Researcher: The target is a nitrate reductase from Methylobacterium, an enzyme family that reduces nitrate to nitrite; the chain may be only one domain of it. Target sequence: MAFVTLKDWRRRLAANAPHSAALKARLTPMLELGPNDCLSVSEISCGDPDCSDIETVVLVMRAGEQSRAVHIFRALREVDDADLAAACAEERQRRSAQLP
The binder is an antibody Fv. Starting design, heavy chain then light chain: VH: QVQLVQSGAEVKKPGSSVKVSCKASGGSISDLPISWVRQAPGQGLEWMGWISLKYDYVNYAQKFQGRVIITADESSNTAYMELNSLKSEDTAVYYCAKLQEDDDDDDDDEWFVAFLIWGQGTMVTVSS VL: DIVLTQTPLSLPVSLGDQASISCRSSQSYLDSDGNSNLHWYLQKPGQSPKLLIYKVSNRASGVPDRFSGSGSGTDFTLKISRVEAEDLGVYFCSQLTLPYIFTFGAGTKLELK

This is the structural model for those sequences.
Amino acid sequence: MAFVTLKDWRRRLAANAPHSAALKARLTPMLELGPNDCLSVSEISCGDPDCSDIETVVLVMRAGEQSRAVHIFRALREVDDADLAAACAEERQRRSAQLP
Amino acid sequence: QVQLVQSGAEVKKPGSSVKVSCKASGGSISDLPISWVRQAPGQGLEWMGWISLKYDYVNYAQKFQGRVIITADESSNTAYMELNSLKSEDTAVYYCAKLQEDDDDDDDDEWFVAFLIWGQGTMVTVSS
Amino acid sequence: DIVLTQTPLSLPVSLGDQASISCRSSQSYLDSDGNSNLHWYLQKPGQSPKLLIYKVSNRASGVPDRFSGSGSGTDFTLKISRVEAEDLGVYFCSQLTLPYIFTFGAGTKLELK
């Protein structure tokens, strides 16, 4: 299993910035977010230094609500339309369970 | 020289939220990652997460994911940490910290290795 | 996650003593340049932490040469050749791993006997 080094992560952060912006631009209307809402998109590893799997975390921050993190089990640049649809469905489901 | 000045102490009830601010001066908050670290009374340091405006990127420690929101506002040169669903064990001093910019090669991995600049800390007390 | 174990947790000294603090990581980690991202901080009473040593052995600006760091693999040591009053406080080791995850040891309190 190949290590992702600090230099590799720095290069990934730089290369990922336009992909992050594009993903937010697509998700904003799909989730019907308003001007007081925001998204945060990040890549994380599987949480174990021995693991090299990379996933995308979308943090949905709606005004007046508790934030929710939705995991996409793909690297950011590999996220496809099916992943986005699933992430939106998960957010809608979790949101309806939290709202009265 | 970059300096980080944090908002004042807060007393909160369980179940509420707190938002701590961290204003930078002498440099731009967009140029370097800002981390948040907390310390419960008599305890050690615990990393919470960090943000980079340059890379449009935020990462959270697994323990805090879902409860913590780290943001930054370039126009006010201020980073924020919001912790939701507060519990008594969240009573701690909360620090923001930033790497000191090096005049050498800013492509070097050493850029992100240690925290040279720390805010003064913000005491958050959670009690009923 | 990497766990950093510091020993001792409390180190009573007299001024002028030599002091030695250990930090052991649960895993060996080197970045692509072959460096351990193992750092030392001092927190004096009522103050924020301050960087002392970065990448095992490099003294931060303004840190006296009585502080030295050494080690490799999983075992790291901070030494103070002659403890002065301003050296009292809690010492933390810290390690950076990917993807920019920071871990701290529990701390070692350097205090007067």
């Amino acid at each position: 299993m190949a290590f992702v080094t600090l230099k590799d992560w720095r290069r990934r952060l730089a290369a990922n910035a336009p992909h992050s912006a594009a993903l937010k631009a697509r998700l904003t209307p799909m989730l019907e977010l308003g001007p007081n809402d925001c998204l945060s998109v990040s890549e994380i590893s599987c949480g174990d230094p021995d693991c090299s799997d990379i996933e995308t975390v979308v943090l949905v921050m709606r005004a007046g609500e508790q934030s929710r993190a939705v995991h996409i089990f793909r690297a950011l640049r590999e996220v496809d339309d099916a992943d986005l649809a699933a992430a939106c469905a998960e957010e809608r489901q979790r949101r309806s369970a939290q709202l009265p | 020289q970059v300096q980080l000045v944090q908002s004042g102490a807060e007393v909160k009830k369980p179940g509420s939220s707190v938002k701590v601010s961290c204003k930078a001066s002498g440099g731009s908050i967009s140029d370097l990652p800002i981390s948040w670290v907390r310390q419960a009374p008599g305890q050690g340091l615990e990393w919470m997460g960090w943000i980079s405006l340059k890379y449009d990127y935020v990462n959270y420690a697994q323990k805090f994911q879902g409860r913590v929101i780290i943001t930054a506002d370039e126009s006010s040169n201020t980073a924020y940490m919001e912790l939701n669903s507060l519990k008594s064990e969240d009573t701690a001093v909360y620090y923001c910290a930033k790497l000191q910019e090096d005049d050498d090669d800013d492509d070097d991995d050493e850029w992100f290795v240690a925290f040279l600049i720390w805010g003064q800390g913000t005491m958050v007390t959670v009690s009923s | 996650d990497i766990v950093l174990t510091q020993t001792p947790l409390s180190l009573p000294v007299s001024l002028g003593d030599q002091a030695s603090i250990s930090c052991r990581s649960s895993q060996s980690y080197l970045d692509s340049d072959g460096n351990s991202n193992l750092h030392w901080y001092l927190q004096k009473p009522g103050q924020s932490p301050k960087l002392l040593i970065y990448k095992v052995s490099n003294r931060a600006s303004g840190v006296p040469d009585r502080f030295s760091g050494s080690g490799s693999g999983t075992d790291f040591t901070l030494k103070i050749s002659r403890v002065e009053a301003e050296d009292l406080g809690v010492y933390f080791c810290s390690q950076l791993t990917l993807p920019y995850i920071f871990t701290f040891g529990a701390g070692t309190k350097l205090e007067l006997k």
Numbering runs sequentially along each chain. Where is the site, and what is it like?

Modeller: It combines the target's N-terminal stretch (Ala2 to Thr5), the helix after it (Leu6 to Lys24) and neighbouring strands around Ser40 to Ile44 and Val57 to Met61. Greasy residues such as Phe3, Leu6, Trp9 and Leu13 sit beside basic Lys7, Arg10 and Lys24. Nothing here rests on measured binding: structures and outcomes alike are computed. The starting design has no confidently modelled pose.

Researcher: The first step combines heavy-chain Tyr55Glu (CDR-H2) + heavy-chain Asp109Asn (CDR-H3) + light-chain Ser32Pro (CDR-L1). No old contacts can be trusted without a pose. Verdict?

Modeller: Detrimental, by prediction; the baseline stays as it is. The new residues have no reliable pose either, so contacts can't explain the result or separate the three mutations.

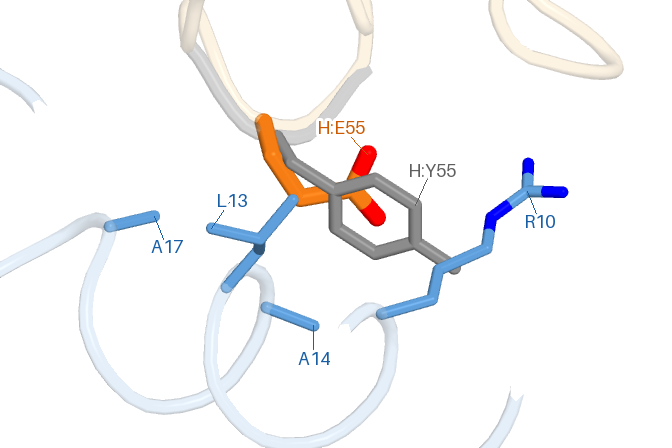
Close-up of heavy-chain Tyr55Glu near target Arg10, Leu13, Ala14 and Ala17; old side chain gray, new one orange, target residues blue. These views use one predicted model apiece and draw its polar contacts as dashes; the text counts only contacts that most of the models share.

Researcher: Next is light-chain Tyr29Ile in CDR-L1, again with no dependable contacts beforehand. Should I prioritize it when choosing which binders to make?

Modeller: Yes, prioritize it; predicted binding rises. Ile29 joins the baseline. It only grazes target Phe3, so a compact greasy side chain beside that ring may help, though so slight a contact explains little.

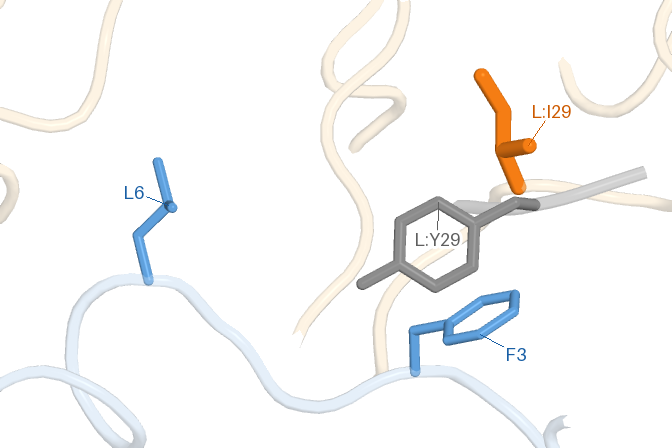
Close-up of light-chain Tyr29Ile near target Phe3 and Leu6.

Researcher: Now heavy-chain Asp108Tyr (CDR-H3) + light-chain Thr97Phe + light-chain Leu98Ile (both CDR-L3). Asp108 lies against target Lys7, Thr97 against Phe3, and Leu98 against Leu6 and Trp9. Does the variant lose or gain affinity relative to the baseline?

Modeller: It loses predicted affinity, and the baseline is kept. The confident pose disappears. Tyr108 removes a negative charge from beside Lys7, which may contribute, but the mutations can't be separated.

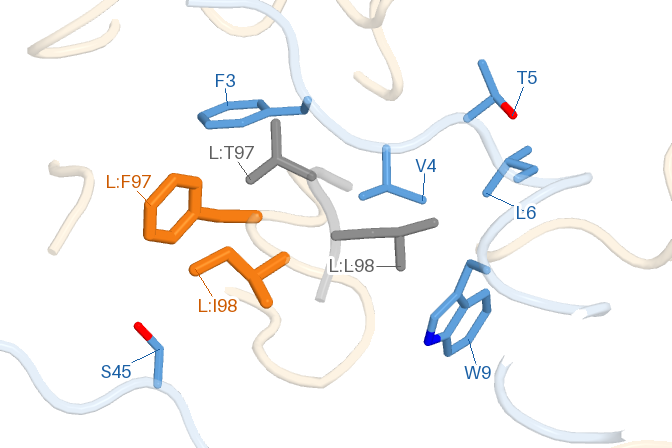
Close-up of light-chain Thr97Phe and Leu98Ile near target Phe3, Leu6 and Trp9.

Researcher: Then heavy-chain Pro33Thr (CDR-H1) + heavy-chain Tyr57Gln (CDR-H2) + light-chain Pro99Phe (CDR-L3). Pro33 has no steady target contact, Tyr57 packs on Leu13 and Ser42, and Pro99 just reaches Ser45. Is an increase in affinity expected?

Modeller: Yes, an increase is expected, and all three mutations are carried forward. Gln57 still packs on Leu13 and its side chain hydrogen-bonds to that residue's backbone. Phe99 covers Trp9, Glu43, Ser45 and Ile54, while Thr33 touches nothing steadily. Elsewhere, heavy-chain Val58 gains a backbone-to-backbone hydrogen bond with Val41, and Trp111 now meets Leu6 and Lys7, though Phe112 leaves Arg10. Phe99's larger aromatic surface is a plausible contributor, but credit is shared.

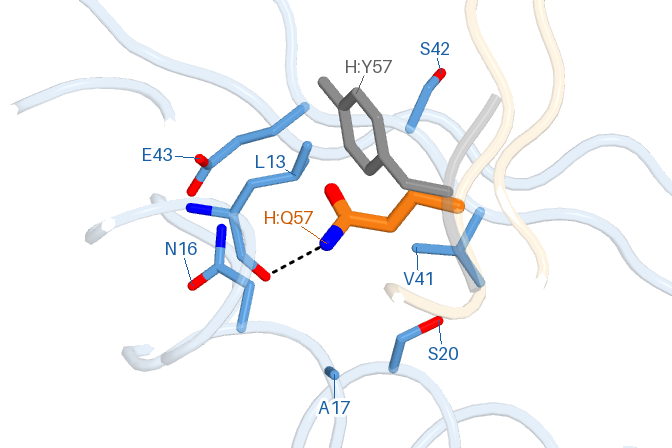
Close-up of heavy-chain Tyr57Gln near target Leu13, Val41 and Ser42.

Researcher: What about heavy-chain Gln57Asp + light-chain Ile29Tyr + light-chain Phe99Pro? They replace the Leu13 hydrogen bond and packing, the light touch on Phe3, and the broad contact around Trp9. Verdict?

Modeller: Strongly detrimental, by prediction; none is adopted. No confident pose survives. Asp57 is shorter than Gln and charged, so it may not replace Gln57's contacts, but two other positions change as well.

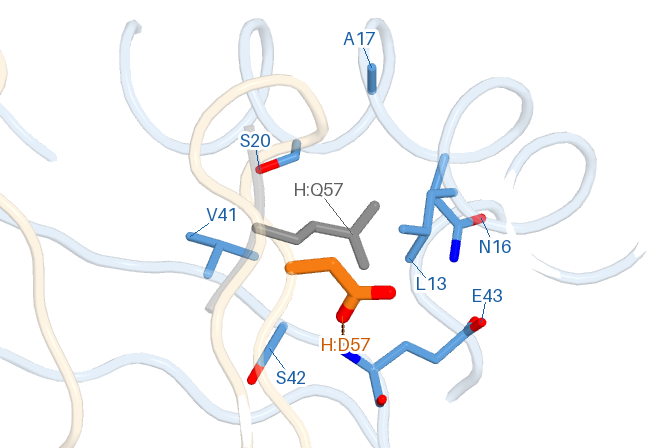
Close-up of heavy-chain Gln57Asp near target Leu13, Val41 and Ser42.

Researcher: Consider heavy-chain Ala114Pro (CDR-H3) + light-chain Leu98Ser + light-chain Phe99Pro. Ala114 has no steady contact, Leu98 packs on Val4, and Phe99 spans Trp9, Glu43, Ser45 and Ile54. Should I prioritize this combination?

Modeller: No particular reason; predicted binding is unchanged, so the baseline stands. Pro99 keeps only Trp9, Ser98 moves onto Trp9, and Pro114 still touches nothing steadily. Heavy-chain Phe112 gains Leu6, while heavy-chain Trp111 loses Lys7, and heavy-chain Val113 and light-chain Tyr100 both lose Leu6. The contacts don't explain why this evens out; one mutation may offset another.

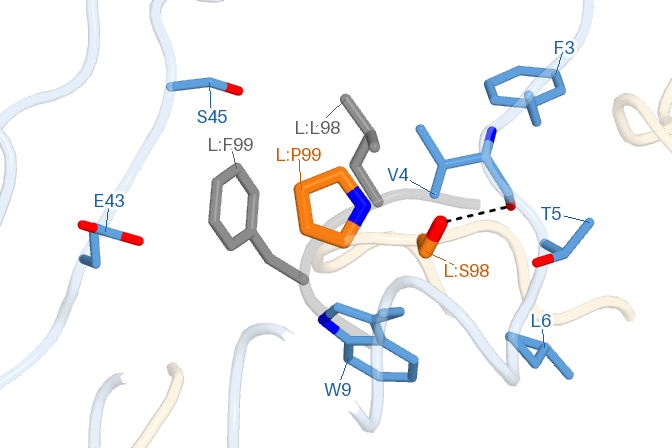
Close-up of light-chain Leu98Ser and Phe99Pro near target Val4, Trp9, Glu43 and Ser45.

Researcher: Light-chain Asp31Asn, in CDR-L1, is a single mutation. Asp31 packs on Phe3 and Thr5. Does it lose or gain affinity?

Modeller: It loses predicted affinity; Asp31 stays. Asn31 keeps Thr5 but not Phe3, and heavy-chain Trp111 leaves Lys7. Asn is similar in size but uncharged, so losing a negative charge near a basic site may matter, although no salt bridge is modelled for Asp31.

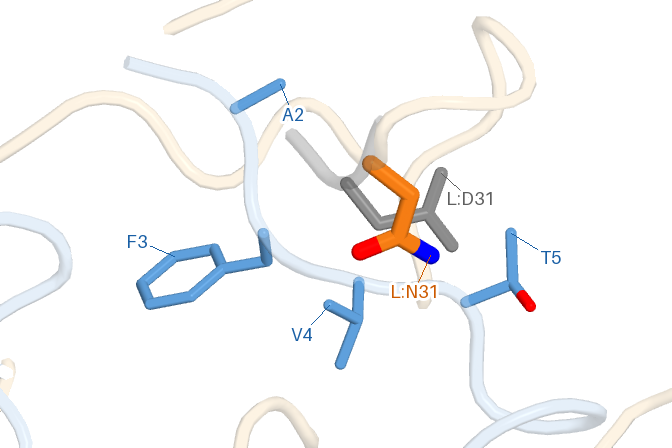
Close-up of light-chain Asp31Asn near target Phe3 and Thr5.

Researcher: Next, heavy-chain Asp107Ser (CDR-H3) + light-chain Leu96Tyr + light-chain Thr97Gln (both CDR-L3). Asp107 brushes Lys7, Leu96 packs on Leu6, and Thr97 on Phe3. Is this expected to increase affinity?

Modeller: No; a decrease is expected, and the baseline is unchanged. Tyr96 adds Trp9 to Leu6 and Gln97 keeps Phe3, but Ser107 has no steady contact and light-chain Tyr100 loses Leu6. Removing an acid near Lys7 could hurt; the shared step can't prove it.

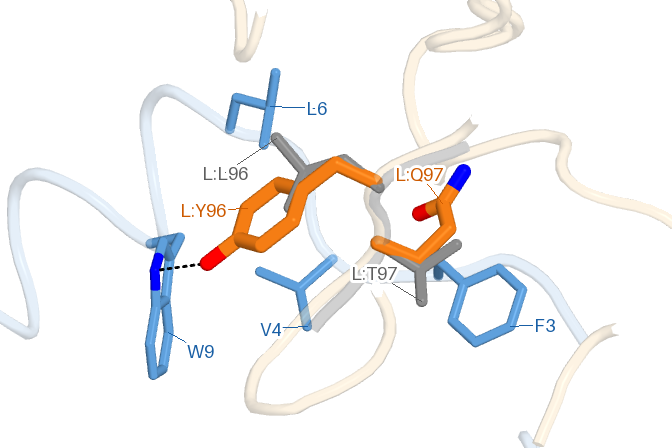
Close-up of light-chain Leu96Tyr and Thr97Gln near target Phe3, Leu6 and Trp9.

Researcher: Light-chain Ser32Thr alone, in CDR-L1: Ser32 shares a backbone-to-backbone hydrogen bond with Phe3. Verdict?

Modeller: Neutral, by prediction; Ser32 remains in the baseline. Thr32 keeps that bond and also packs on Ala2. The added methyl group is small, which may be why little changes.

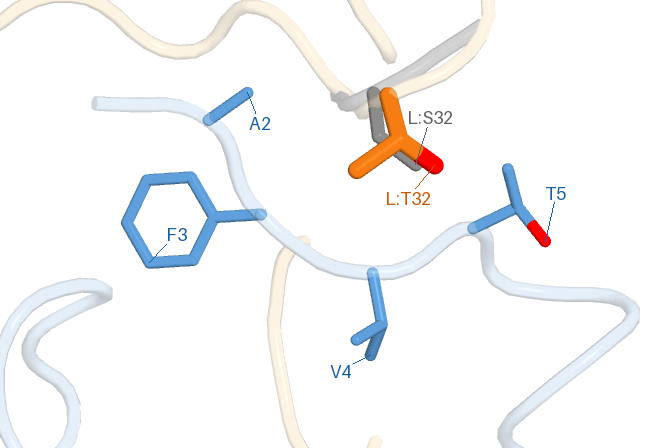
Close-up of light-chain Ser32Thr near target Ala2 and Phe3.

Researcher: Light-chain Tyr100Phe, in CDR-L3, removes just a hydroxyl. Tyr100 packs on Leu6 and Trp9. Should I prioritize it?

Modeller: No, deprioritize it; predicted binding falls, and Tyr100 stays. Phe100 holds Trp9 and reaches Leu13 but gives up Leu6. The hydroxyl's polarity may be useful here, though no hydrogen bond is modelled for it.

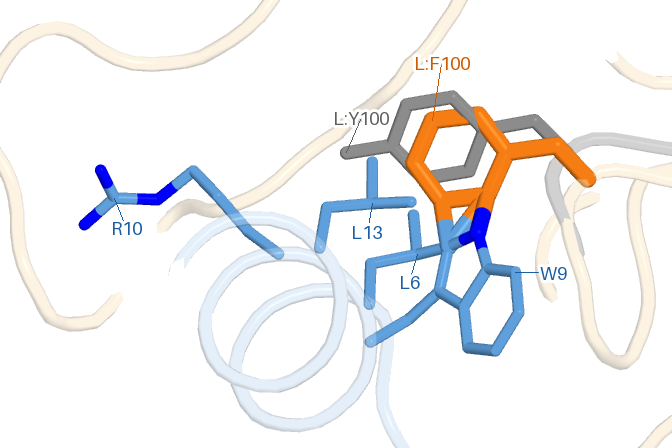
Close-up of light-chain Tyr100Phe near target Leu6, Trp9 and Leu13.

Researcher: Light-chain Thr97Arg puts a long, charged side chain where Thr97 packs on Phe3. Does the variant lose or gain affinity?

Modeller: It loses predicted affinity; Thr97 is retained. Yet Arg97 keeps Phe3, packs on Gly47, Asp48 and Pro49, and hydrogen-bonds to the backbone of Gly47 and Asp48. A few neighbouring contacts also appear, while heavy-chain Trp111 loses Lys7 and light-chain Phe99 loses Glu43. The contacts don't settle why the balance is unfavourable.

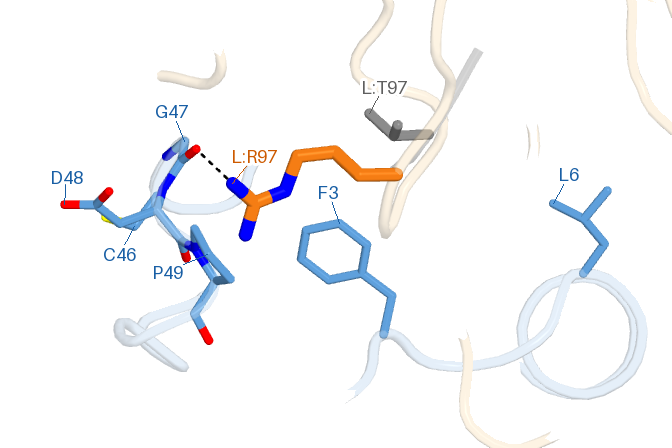
Close-up of light-chain Thr97Arg near target Phe3, Gly47, Asp48 and Pro49.

Researcher: Light-chain Ile29Met swaps one greasy residue for another; Ile29 only skims Phe3. Is an increase expected?

Modeller: No; a decrease is expected, so Ile29 stays. Met29 skims Phe3 too, but light-chain Phe99 loses Trp9 and Tyr100 loses Leu6. Met's longer, more flexible chain may suit this spot less well.

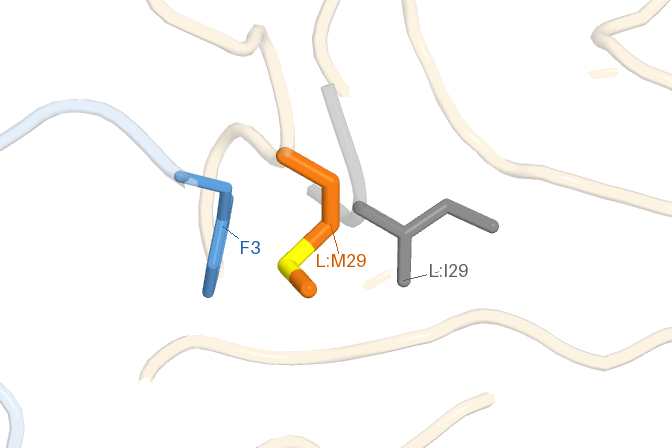
Close-up of light-chain Ile29Met near target Phe3.

Researcher: A four-part step: heavy-chain Tyr55Leu + light-chain Asp33Arg + light-chain Phe99Ile + light-chain Tyr100Lys. Tyr55 packs on Leu13 and Ala14, Asp33 on Thr5, Phe99 on Trp9, Glu43, Ser45 and Ile54, and Tyr100 on Leu6 and Trp9. Verdict?

Modeller: Strongly detrimental, by prediction; the baseline is untouched. No confident pose remains. Arg33 and Lys100 add positive charge to a site that already has Lys7 and Arg10, so repulsion is plausible, but two aromatics are lost as well.

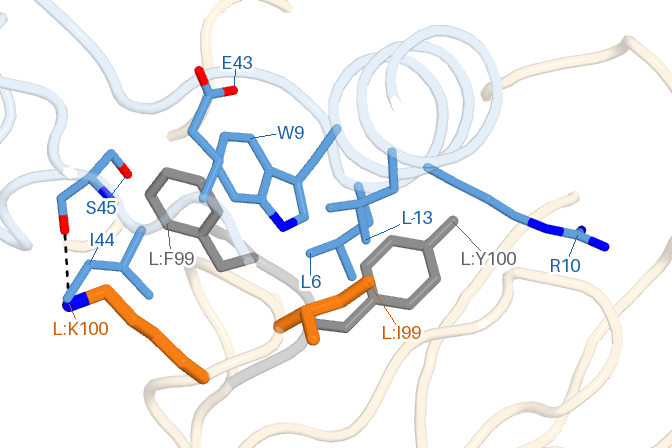
Close-up of light-chain Phe99Ile and Tyr100Lys near target Leu6, Trp9, Leu13 and Glu43.

Researcher: Heavy-chain Asp56Gly, in CDR-H2. Asp56's side chain hydrogen-bonds to Ser20 and to the backbone of Ala21, and forms a salt bridge with Lys24. Its own backbone also bonds to Ser20, and it packs there. Should I prioritize the mutation?

Modeller: No, deprioritize it; predicted binding falls, and Asp56 is kept. Gly56 only grazes Ser20 and Lys24, and heavy-chain Trp50 loses Leu13. Glycine has no side chain to supply the charge or the side-chain hydrogen bonds, the likely reason.

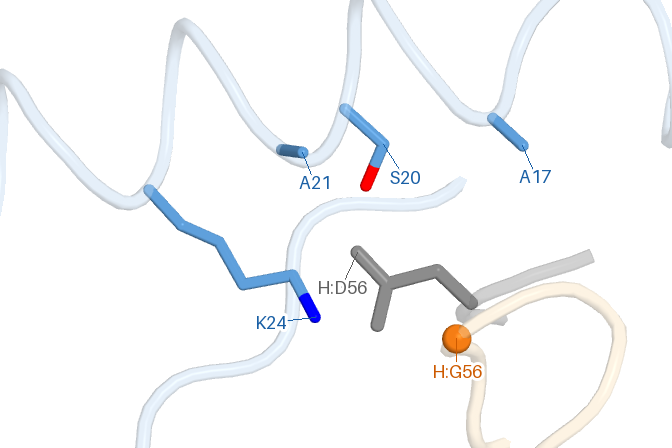
Close-up of heavy-chain Asp56Gly near target Ser20, Ala21 and Lys24.

Researcher: Heavy-chain Val58Ala, also in CDR-H2, trims a side chain that packs on Ser40. Val58 also shares a backbone-to-backbone hydrogen bond with Val41. Does it lose or gain affinity?

Modeller: It gains predicted affinity, and Ala58 enters the baseline. The Val41 bond remains while the Ser40 packing goes. Lost packing can't explain a gain; perhaps the smaller side chain fits more easily against the strand.

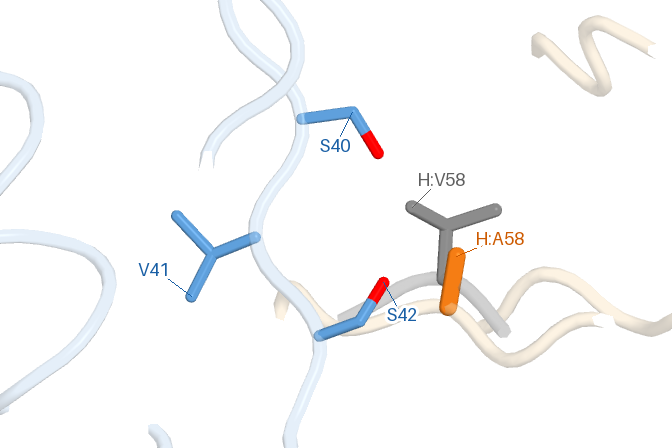
Close-up of heavy-chain Val58Ala near target Ser40 and Val41.

Researcher: Now heavy-chain Trp111Glu + heavy-chain Ala114Gly (both CDR-H3) + light-chain Ser32Thr + light-chain Leu98Gly. Trp111 packs on Leu6, Lys7 and Arg10; Ala114 has no steady contact; Ser32 has its backbone bond to Phe3; Leu98 packs on Phe3 and Val4. Is an increase expected?

Modeller: Yes, an increase is expected, and all four are carried forward. Glu111 forms a salt bridge with Arg10, Thr32 keeps the Phe3 bond and adds Ala2, Gly98 barely meets Trp9, and Gly114 remains without steady contact. Heavy-chain Ile69 gains Ser67 and Glu101 gains Arg10. Pairing an acid with Arg10 is a sensible explanation, but the step doesn't isolate it.

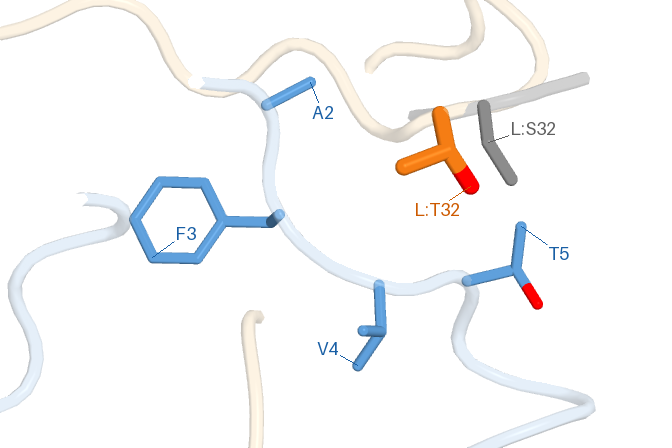
Close-up of light-chain Ser32Thr near target Ala2, Phe3 and Thr5.

Researcher: Light-chain Leu30Val, in CDR-L1: Leu30 shares a backbone-to-backbone hydrogen bond with Phe3. Verdict?

Modeller: Neutral, by prediction; Leu30 stays. Val30 keeps the same bond, which fits a contact made by backbone rather than side chain.

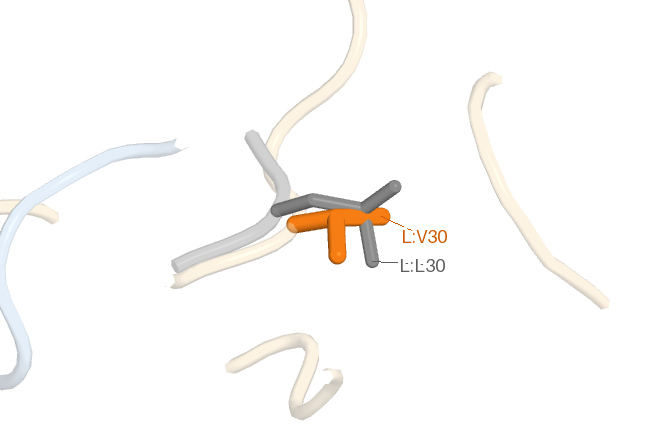
Close-up of light-chain Leu30Val, with no target residue close enough to be drawn.

Researcher: Which design is best overall?

Modeller: The baseline from the Trp111Glu step, predicted to bind far better than the start, with a moderately confident interface. Heavy chain then light chain: VH: QVQLVQSGAEVKKPGSSVKVSCKASGGSISDLTISWVRQAPGQGLEWMGWISLKYDQANYAQKFQGRVIITADESSNTAYMELNSLKSEDTAVYYCAKLQEDDDDDDDDEEFVGFLIWGQGTMVTVSS VL: DIVLTQTPLSLPVSLGDQASISCRSSQSILDTDGNSNLHWYLQKPGQSPKLLIYKVSNRASGVPDRFSGSGSGTDFTLKISRVEAEDLGVYFCSQLTGFYIFTFGAGTKLELK
It carries heavy-chain Thr33, Gln57, Ala58, Glu111 and Gly114, and light-chain Ile29, Thr32, Gly98 and Phe99.

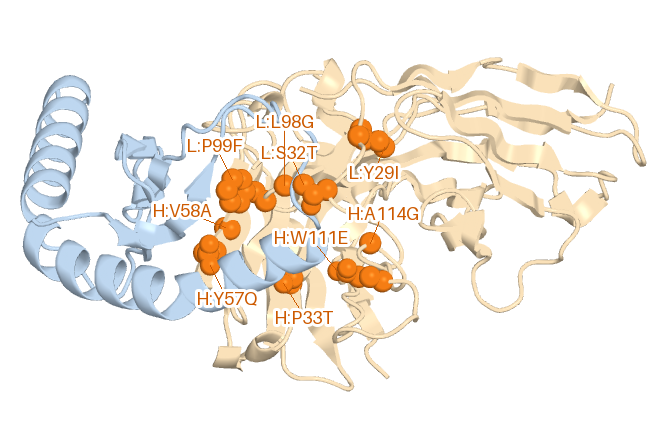
The whole final complex, target pale blue and binder pale orange, with side chains that differ from the start as orange spheres.

Researcher: So what does this target want from a binder?

Modeller: The predictions favor acids facing its basic helix. Heavy-chain Asp56 has the clearest case, tested alone against Ser20 and Lys24; Glu111 opposite Arg10 is promising but arrived in company. Light-chain Asp31 also earns its place alone.

For the greasy patch, they favor light-chain Tyr100 over even Phe, and Ile29 over Tyr or Met. Heavy-chain Tyr55 looks worth keeping, though its replacements were only tried in groups. Phe99 offers broad contact, but one combination with Pro99 matches its baseline, so its value is uncertain. In CDR-H2, small Ala58 is favored beside the strand, and Gln57 looks suitable, with shared evidence.

Light-chain positions 30 and 32 tolerate Val and Thr respectively, as their backbones hold Phe3. Avoid swapping light-chain Thr97 for Arg, however many contacts it adds, and be wary of positive charge near Lys7 and Arg10 or of stripping acids from CDR-H3; those last two cautions rest on combined mutations.